# Nanobody substitutions against a bacterial Aha1-like protein

The target is a bacterial protein containing an Activator of Hsp90 ATPase homologue 1/2-like C-terminal domain. Its binding site spans loops, strands and an aromatic patch lined partly by helices.

Target sequence: MPRNIVLAASFPTTADRLFDMYLDPAEHAAFTGSPVVIGHTPGSAFSAFEGMLSGKLLHVEPKHLLVQTWRSCNWPANAIDSVLTISFWPQGDGARIELVHVNVPDEDFAGASQGWEKYYWTPWREYLGAS

Starting nanobody: EVQLLESGGGEVQPGGSLRLSCAASGFTLSDYYMSWYRQAPGKQREWVSIIGKLGGTYYAESVKGRFTISRDNAKNTLYLQMSSLRAEDTAVYYCARREGPFSGGFYNDDEFYWGQGTLVTVKP

Computed backbone of the complex, before any changes:
């Protein structure tokens, strides 16, 4: 039975900046350490970590919210994609990302749950602190 | 011991085809993400294609539609079928075994293994 992941993370920069970084292929690649394909419009392709993650954008509210499909190449070929919603909010002098990741296969739930911190939040903060 | 041995490279005219092979030993190929990378003279190594543990395949935009990654689990061998080859495809091609992000706790540089590579030359 597929499961849902709900996470939040805080960052030392503005919500607008975080949103822009996520949708900029060059900065997204810089903080994750791997090439990224991503666009700004519904239907645009998403790819990260050299083909290990893929999907497409479904909806964009500029500076506030994006929705995309998301899958791992580790999933069965006939598995349906998960859906990822990311929202960006001011929080004190910084910002908060809220993530809802629905329809994650049971087999990959633990890895996907831990993966957001390991491959996104922690490297992103490190990138922001180094620059 | 983990070993990856690429073969099948050579010289080919533009528009031609080659099939690269990567014989794996010391591990079961289908337990890992398997990838092809390439490195042209004077350039950084770039990712070409990946096949996931359950058979999902993905390609760099520059090769999509022209290259096909596959594997034969009975022979423990990874393949790259290359067609419609262009001069810019000239490179040393490497197969690689790796763990992926979002797959649980074993992803690190120590789990990333490379073969010695096989040269593909597309004549101008």
């Amino acid at each position: 039975m597929p499961r849902n992941i709900v996470l939040a993370a805080s960052f030392p920069t503005t919500a607008d900046r975080l949103f822009d970084m996520y949708l900029d292929p060059a900065e997204h690649a810089a903080f994750t350490g791997s090439p990224v394909v991503i666009g700004h419009t519904p239907g645009s392709a998403f790819s990260a970590f050299e083909g290990m993650l893929s999907g497409k954008l479904l909806h964009v509210e500029p500076k506030h919210l994006l929705v995309q499909t998301w899958r791992s190449c580790n999933w069965p070929a006939n598995a349906i994609d998960s859906v990822l919603t990311i929202s960006f909010w001011p929080q004190g002098d910084g910002a908060r990302i809220e993530l809802v990741h629905v329809n994650v296969p049971d087999e990959d739930f633990a890895g996907a749950s831990q993966g957001w911190e390991k491959y996104y939040w922690t490297p992103w903060r490190e990138y922001l602190g180094a620059s | 011991e983990v070993q990856l041995l690429e073969s099948g490279g050579g010289e080919v005219q533009p528009g031609g085809s080659l099939r690269l092979s990567c014989a794996a030993s010391g591990f079961t190929l289908s337990d890992y993400y398997m990838s092809w990378y390439r490195q042209a003279p004077g350039k950084q190594r770039e990712w070409v294609s990946i096949i996931g543990k359950l058979g999902g395949t993905y390609y760099a935009e520059s090769v999509k539609g022209r290259f096909t990654i596959s594997r034969d689990n009975a022979k423990n061998t990874l393949y790259l079928q290359m067609s419609s080859l262009r001069a810019e495809d000239t490179a040393v091609y490497y197969c690689a075994r790796r763990e992926g992000p979002f797959s649980g706790g074993f992803y690190n540089d120590d789990e990333f293994y490379w073969g010695q590579g096989t040269l593909v030359t597309v004549k101008p």

All structures and effects here are computed predictions, untested by experiment. Numbering is sequential along each chain and follows no antibody scheme. Each mutant is built on and compared with the baseline, the best design so far.

## G56W/F102T

Q: Would G56W/F102T make this a poorer binder?

A: Yes, a far poorer one is predicted. In the baseline, CDR2's Gly56 grazes target Cys73, while CDR3's Phe102 nestles among target Leu53, Trp70, Trp116, Tyr119 and Tyr120. The mutant has no reliable pose, and neither substitution can be blamed individually.

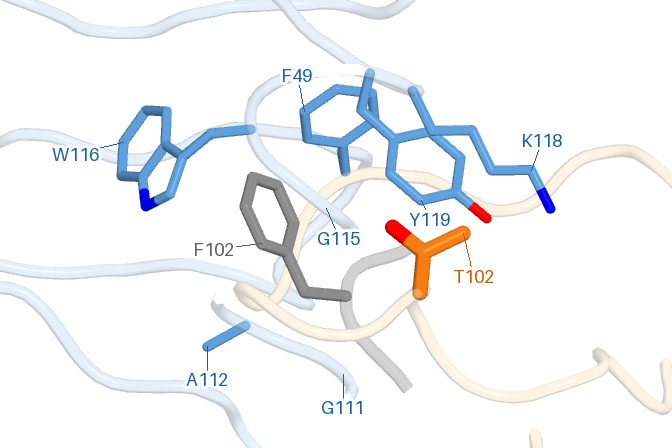
F102T overlaid on the baseline pose, with the old side chain gray, the new orange, and target residues including Phe49, Trp116 and Tyr119 blue. The close-ups each come from a single predicted structure, whose polar contacts are dashed; only those that persist from model to model count as bonds in the text.

## G100I

Q: Imagine a version differing only by G100I. How would its affinity compare?

A: Predicted affinity is lower. Gly100 in CDR3 lightly touches target Met52 and Tyr119. Branched isoleucine may crowd or stiffen the loop, though the mutant's placement is uncertain.

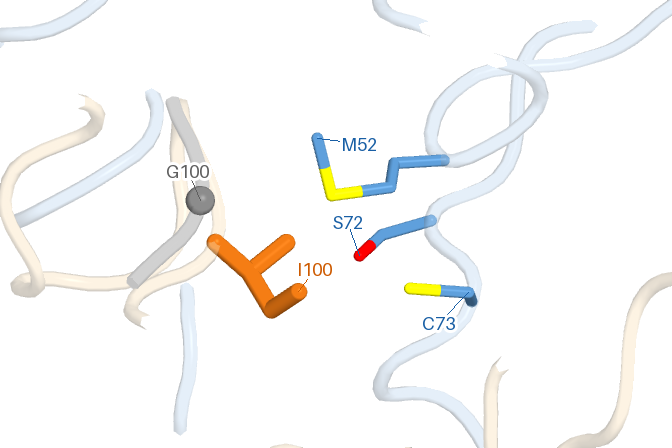
G100I with target Met52, Ser72 and Cys73.

## Y33F/F106Y

Q: Does Y33F/F106Y loosen the binder's hold?

A: No, the modelled hold becomes firmer, and this becomes the baseline. CDR1's residue 33 lies against target Met52, Cys73 and Asn74 with or without its hydroxyl, and CDR3's residue 106 makes no lasting contact either way. A less polar ring may suit the two sulfur-containing neighbours, but the substitutions' effects are not separated.

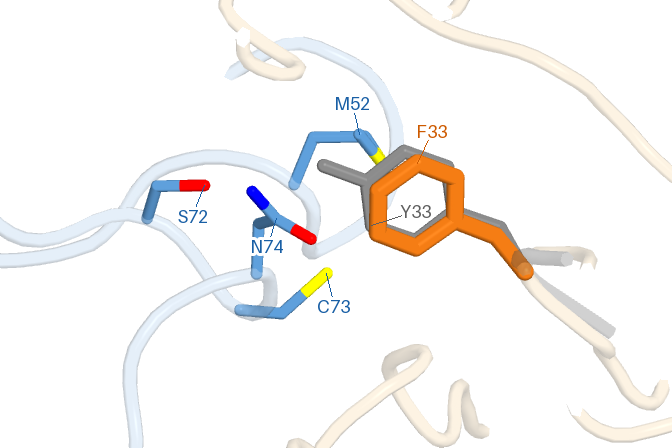
Y33F with target Met52, Cys73 and Asn74.

## P101L/G105A

Q: Does P101L/G105A make the binder stick better?

A: No, predicted binding stays roughly level, and the baseline stands. In CDR3, Leu101 meets target Phe49, Met52 and Tyr119 as proline does, suggesting that either nonpolar side chain serves. Binder residue 105 still lacks a steady partner.

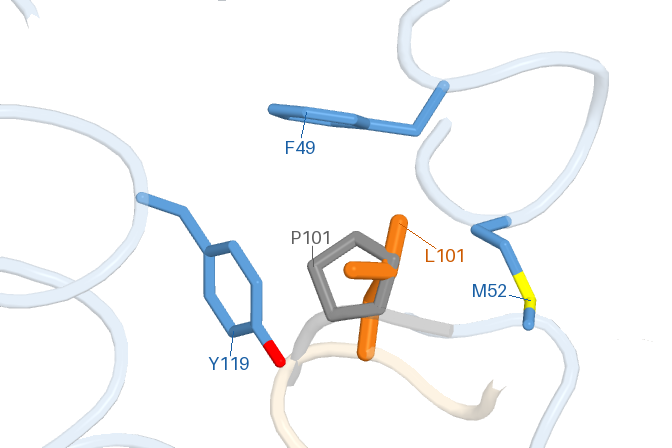
P101L with target Phe49, Met52 and Tyr119.

## R98Y

Q: Does R98Y weaken or strengthen binding?

A: It greatly weakens predicted binding. Arg98 in CDR3 forms a salt bridge with target Glu50, and the mutant finds no convincing pose. A neutral, rigid ring probably cannot replace the long, positive side chain beside this acidic loop.

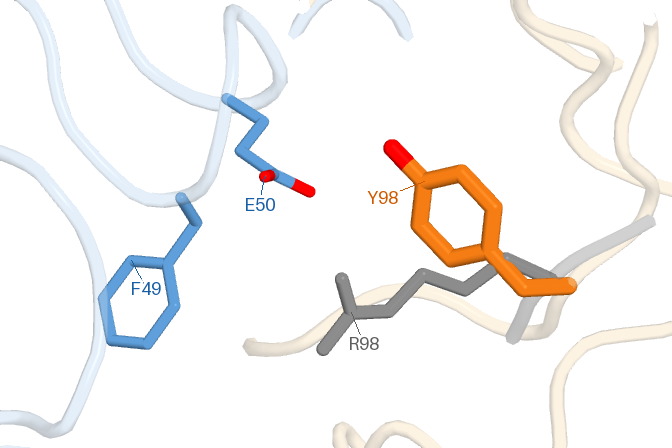
R98Y with target Phe49 and Glu50.

## I50V

Q: Suppose I50V were present. Would the binder be poorer?

A: No, it is predicted to be about as good, and isoleucine stays. Valine at this CDR2 position is one carbon smaller but still reaches target Gly51, Met52 and Cys73.

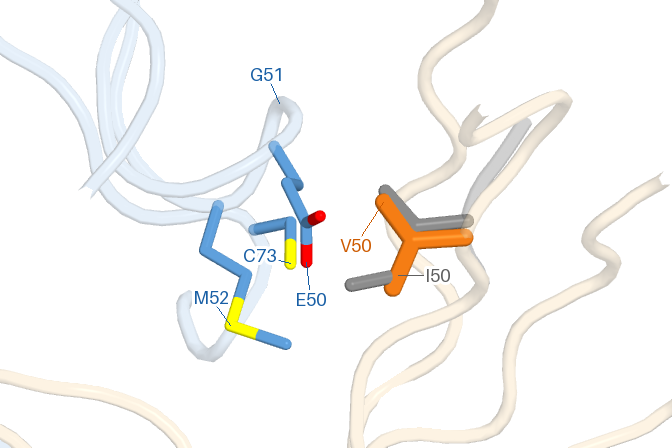
I50V with target Gly51, Met52 and Cys73.

## R98S/E111D

Q: How would affinity compare with R98S/E111D in place?

A: Computed affinity is far lower, with no dependable pose. Both positions are in CDR3, where Arg98 pairs with target Glu50 and Glu111 has no stable target contact. Losing arginine is the likelier cause, given R98Y.

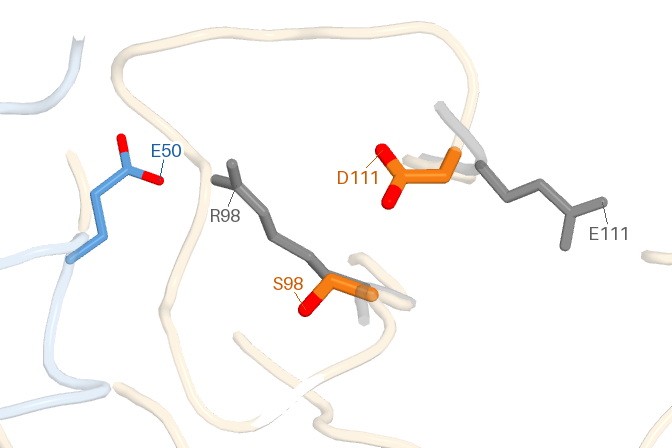
R98S/E111D overlaid on the baseline pose, with target Glu50.

## F102T

Q: Does F102T alone reduce the hold on the target?

A: No, the predicted hold is about the same, and Phe102 stays. Threonine gives up the aromatic patch and touches only target Phe49. The binder shifts: its Arg98 trades the salt bridge for hydrogen bonds to the backbone of target Phe49 and Glu50, and its Ser103 also bonds to Glu50. These polar contacts may offset the lost packing.

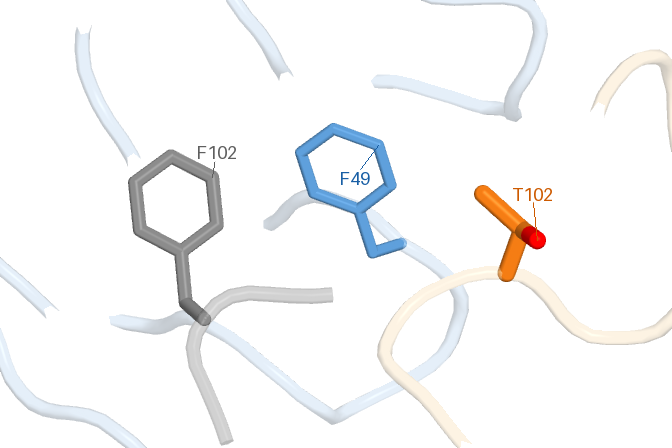
F102T with target Phe49, the baseline overlaid on the new pose.

## S103R

Q: Does S103R help the binder stick?

A: No, modelled binding hardly changes, so serine stays. Ser103 in CDR3 skims target Asn74 and Asp108, whereas arginine skims target Gly33 in a shifted pose. Binder Phe102 loses some packing while Arg98 gains hydrogen bonds to the target backbone, perhaps an even trade.

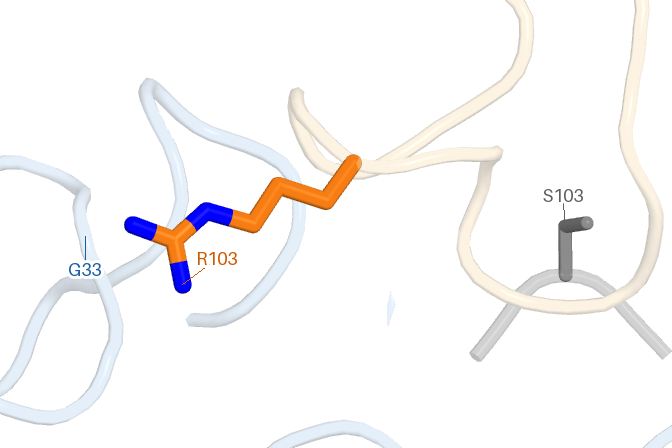
S103R with target Gly33, the baseline overlaid on the new pose.

## Y58Q

Q: Is binding weaker or stronger with Y58Q?

A: It is predicted to be stronger, and Gln58 joins the baseline. Tyr58 in CDR2 rests against target Ser54, Arg71 and Cys73 and hydrogen-bonds to Arg71. Glutamine instead contacts target Gly51 and hydrogen-bonds to Ser54, so a slimmer polar side chain may fit better here.

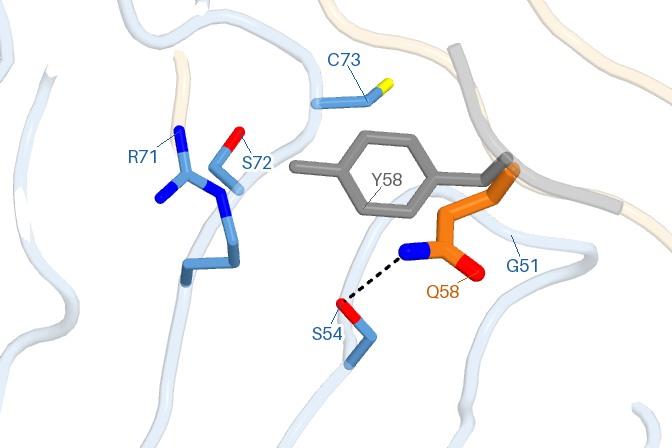
Y58Q with target Gly51, Ser54, Arg71 and Cys73.

## G52W

Q: Suppose the binder carried G52W. Would it bind more poorly?

A: Yes, far more poorly in the prediction. Gly52 in CDR2 just reaches target Cys73. There is probably no room for tryptophan, although the mutant cannot be placed with confidence.

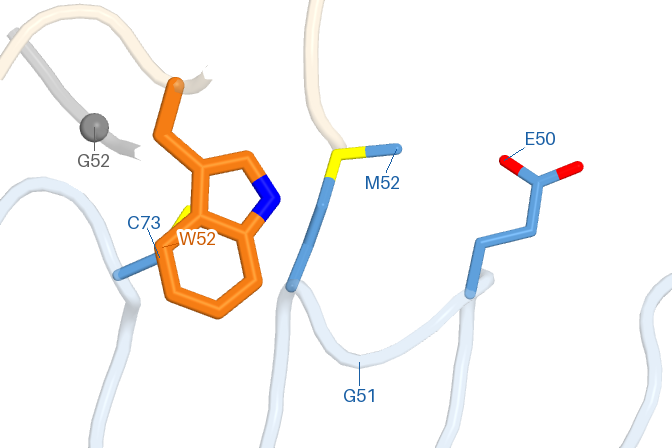
G52W with target Glu50, Gly51, Met52 and Cys73.

## R98P/S103F

Q: Imagine changing only R98P/S103F. What happens to affinity?

A: Predicted affinity falls sharply. Binder Pro98 touches target Met52 but cannot form the salt bridge to Glu50. Binder residue 103 leaves target Asn74 for the aromatic patch, taking over contacts with Trp70, Gly115 and Trp116 from the binder's Phe102. The two rings apparently compete for one space, while arginine's contribution is lost.

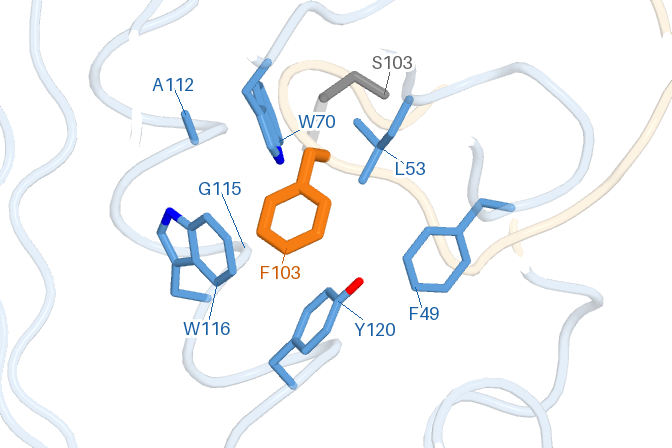
S103F with target Trp70, Trp116 and Tyr120, the baseline overlaid on the new pose.

## I50H/G105L

Q: Does I50H/G105L reduce the binder's hold?

A: Yes, the computed hold is greatly reduced, and no trustworthy pose emerges. Binder Ile50 sits against target Gly51, Met52 and Cys73, and CDR3's Gly105 brushes target Lys118. Polar histidine may suit the first spot poorly, but leucine could also disturb CDR3.

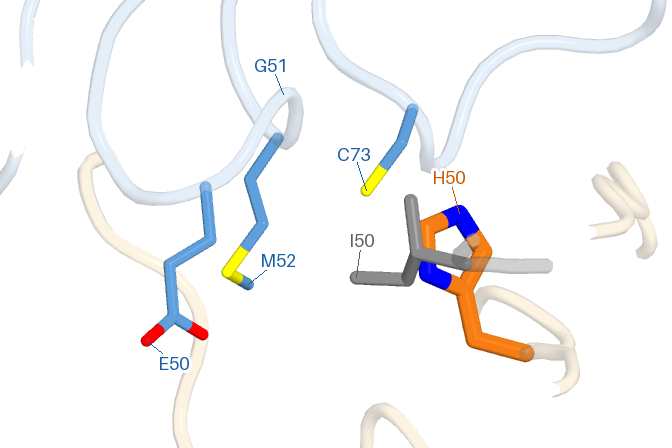
I50H with target Gly51, Met52 and Cys73.

## S103Q

Q: Would the binder stick better with S103Q?

A: No, predicted binding is about unchanged, and serine remains. Glutamine exchanges serine's packing against target Asn74 for glancing contacts with Asn74, Asp108 and Gly111, so its extra length seems to add little.

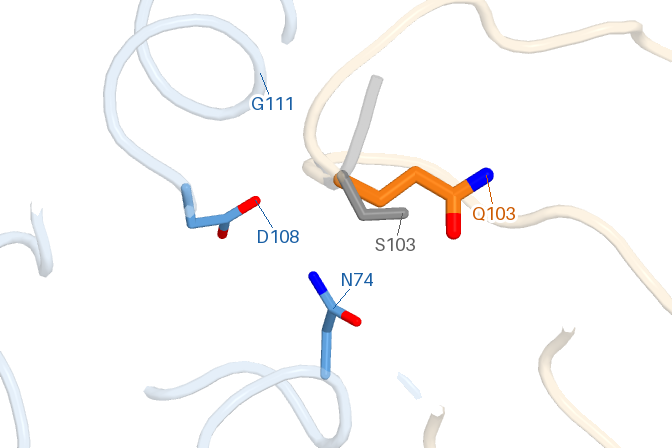
S103Q with target Asn74, Asp108 and Gly111.

## G56Y

Q: Does G56Y weaken or strengthen binding?

A: Neither: modelled binding is steady, and glycine is kept. Where glycine only grazes target Cys73 and Trp75, tyrosine lies against Arg71, Cys73 and Ala77. The contacts do not explain why this brings no gain.

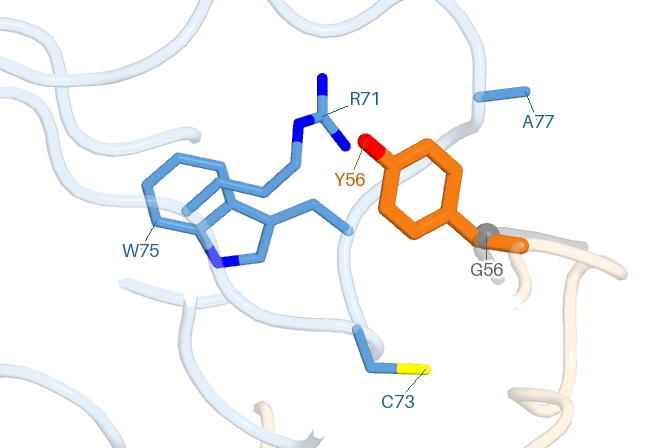
G56Y with target Arg71, Cys73 and Ala77.

## Q58H/E111D

Q: Suppose Q58H/E111D were present. Would this be a poorer binder?

A: No, a better one is predicted, and both substitutions enter the baseline. His58 replaces glutamine's hydrogen bond to target Ser54 with one to the Gly51 backbone, and contacts target Gly51, Leu53, Ser54, Arg71, Ser72 and Cys73. Framework Glu61 now meets target Ala45, while binder Arg98 loses its salt bridge. Binder residue 111 still has no steady contact, so histidine is the likelier contributor, though it is not tested alone.

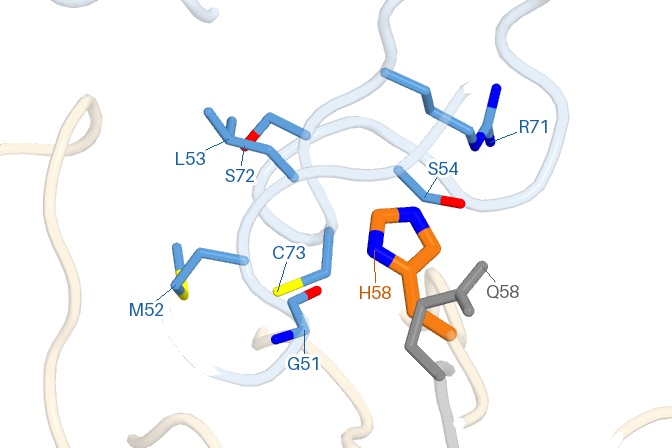
Q58H with target Gly51, Leu53, Ser54 and Arg71.

## F33Y/S103Y

Q: How would affinity compare in a version with F33Y/S103Y?

A: It is expected to be far lower. Binder Tyr33 keeps phenylalanine's neighbours, while residue 103 moves from target Asn74 to Asp108. Binder His58 loses target Leu53 and Ser72. The restored hydroxyl, the bulkier CDR3 or both may unsettle the fit.

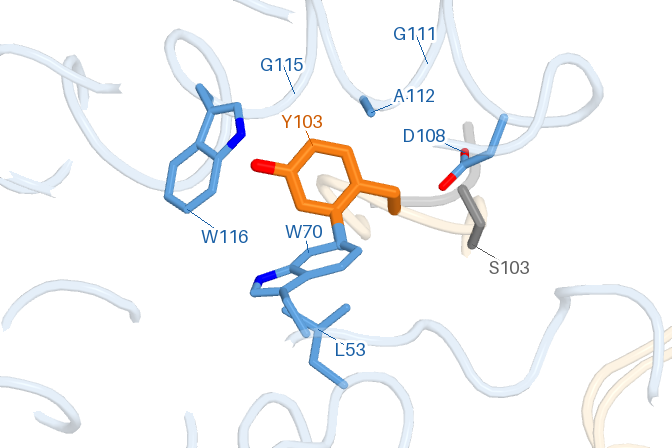
S103Y with target Trp70, Asp108 and Trp116, the baseline overlaid on the new pose.

## What the target wants

The best design overall carries Y33F/Y58H/F106Y/E111D. It is predicted to bind far better than the start, with a confidently modelled interface.

Final sequence: EVQLLESGGGEVQPGGSLRLSCAASGFTLSDYFMSWYRQAPGKQREWVSIIGKLGGTHYAESVKGRFTISRDNAKNTLYLQMSSLRAEDTAVYYCARREGPFSGGYYNDDDFYWGQGTLVTVKP

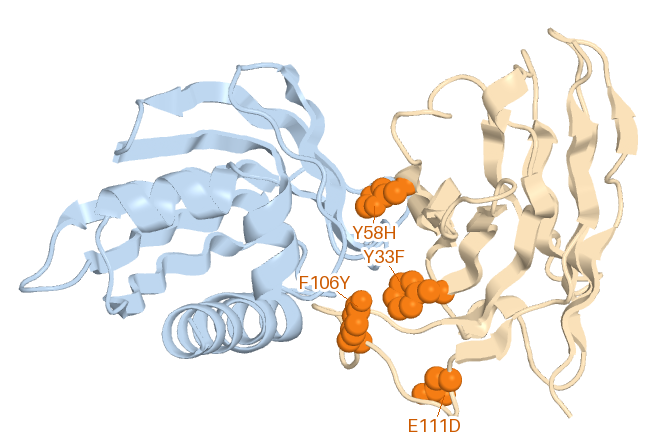
The final complex, with the target pale blue, the binder pale orange and the side chains of Y33F/Y58H/F106Y/E111D as orange spheres.

The predictions favor arginine at binder position 98, where every mutant that replaces it fares far worse. Its salt bridge appears dispensable, since in the final design it hydrogen-bonds to the backbone of target Phe49 and Glu50. Framework Tyr37 and Trp47 also bond to Glu50.

Around target Gly51, Met52 and Cys73, the favored designs place phenylalanine at binder position 33, isoleucine or valine at 50, and a compact hydrogen-bonding side chain at 58. In CDR3, a nonpolar residue 101 and Phe102 cover the aromatic patch, although threonine alone at 102 is tolerated in a shifted pose.

The predictions argue against tryptophan at binder position 52 and isoleucine at 100, both otherwise glycine. Histidine at 50, tryptophan at 56 and aromatic rings at 103 are also suspect, though each appears only alongside another substitution.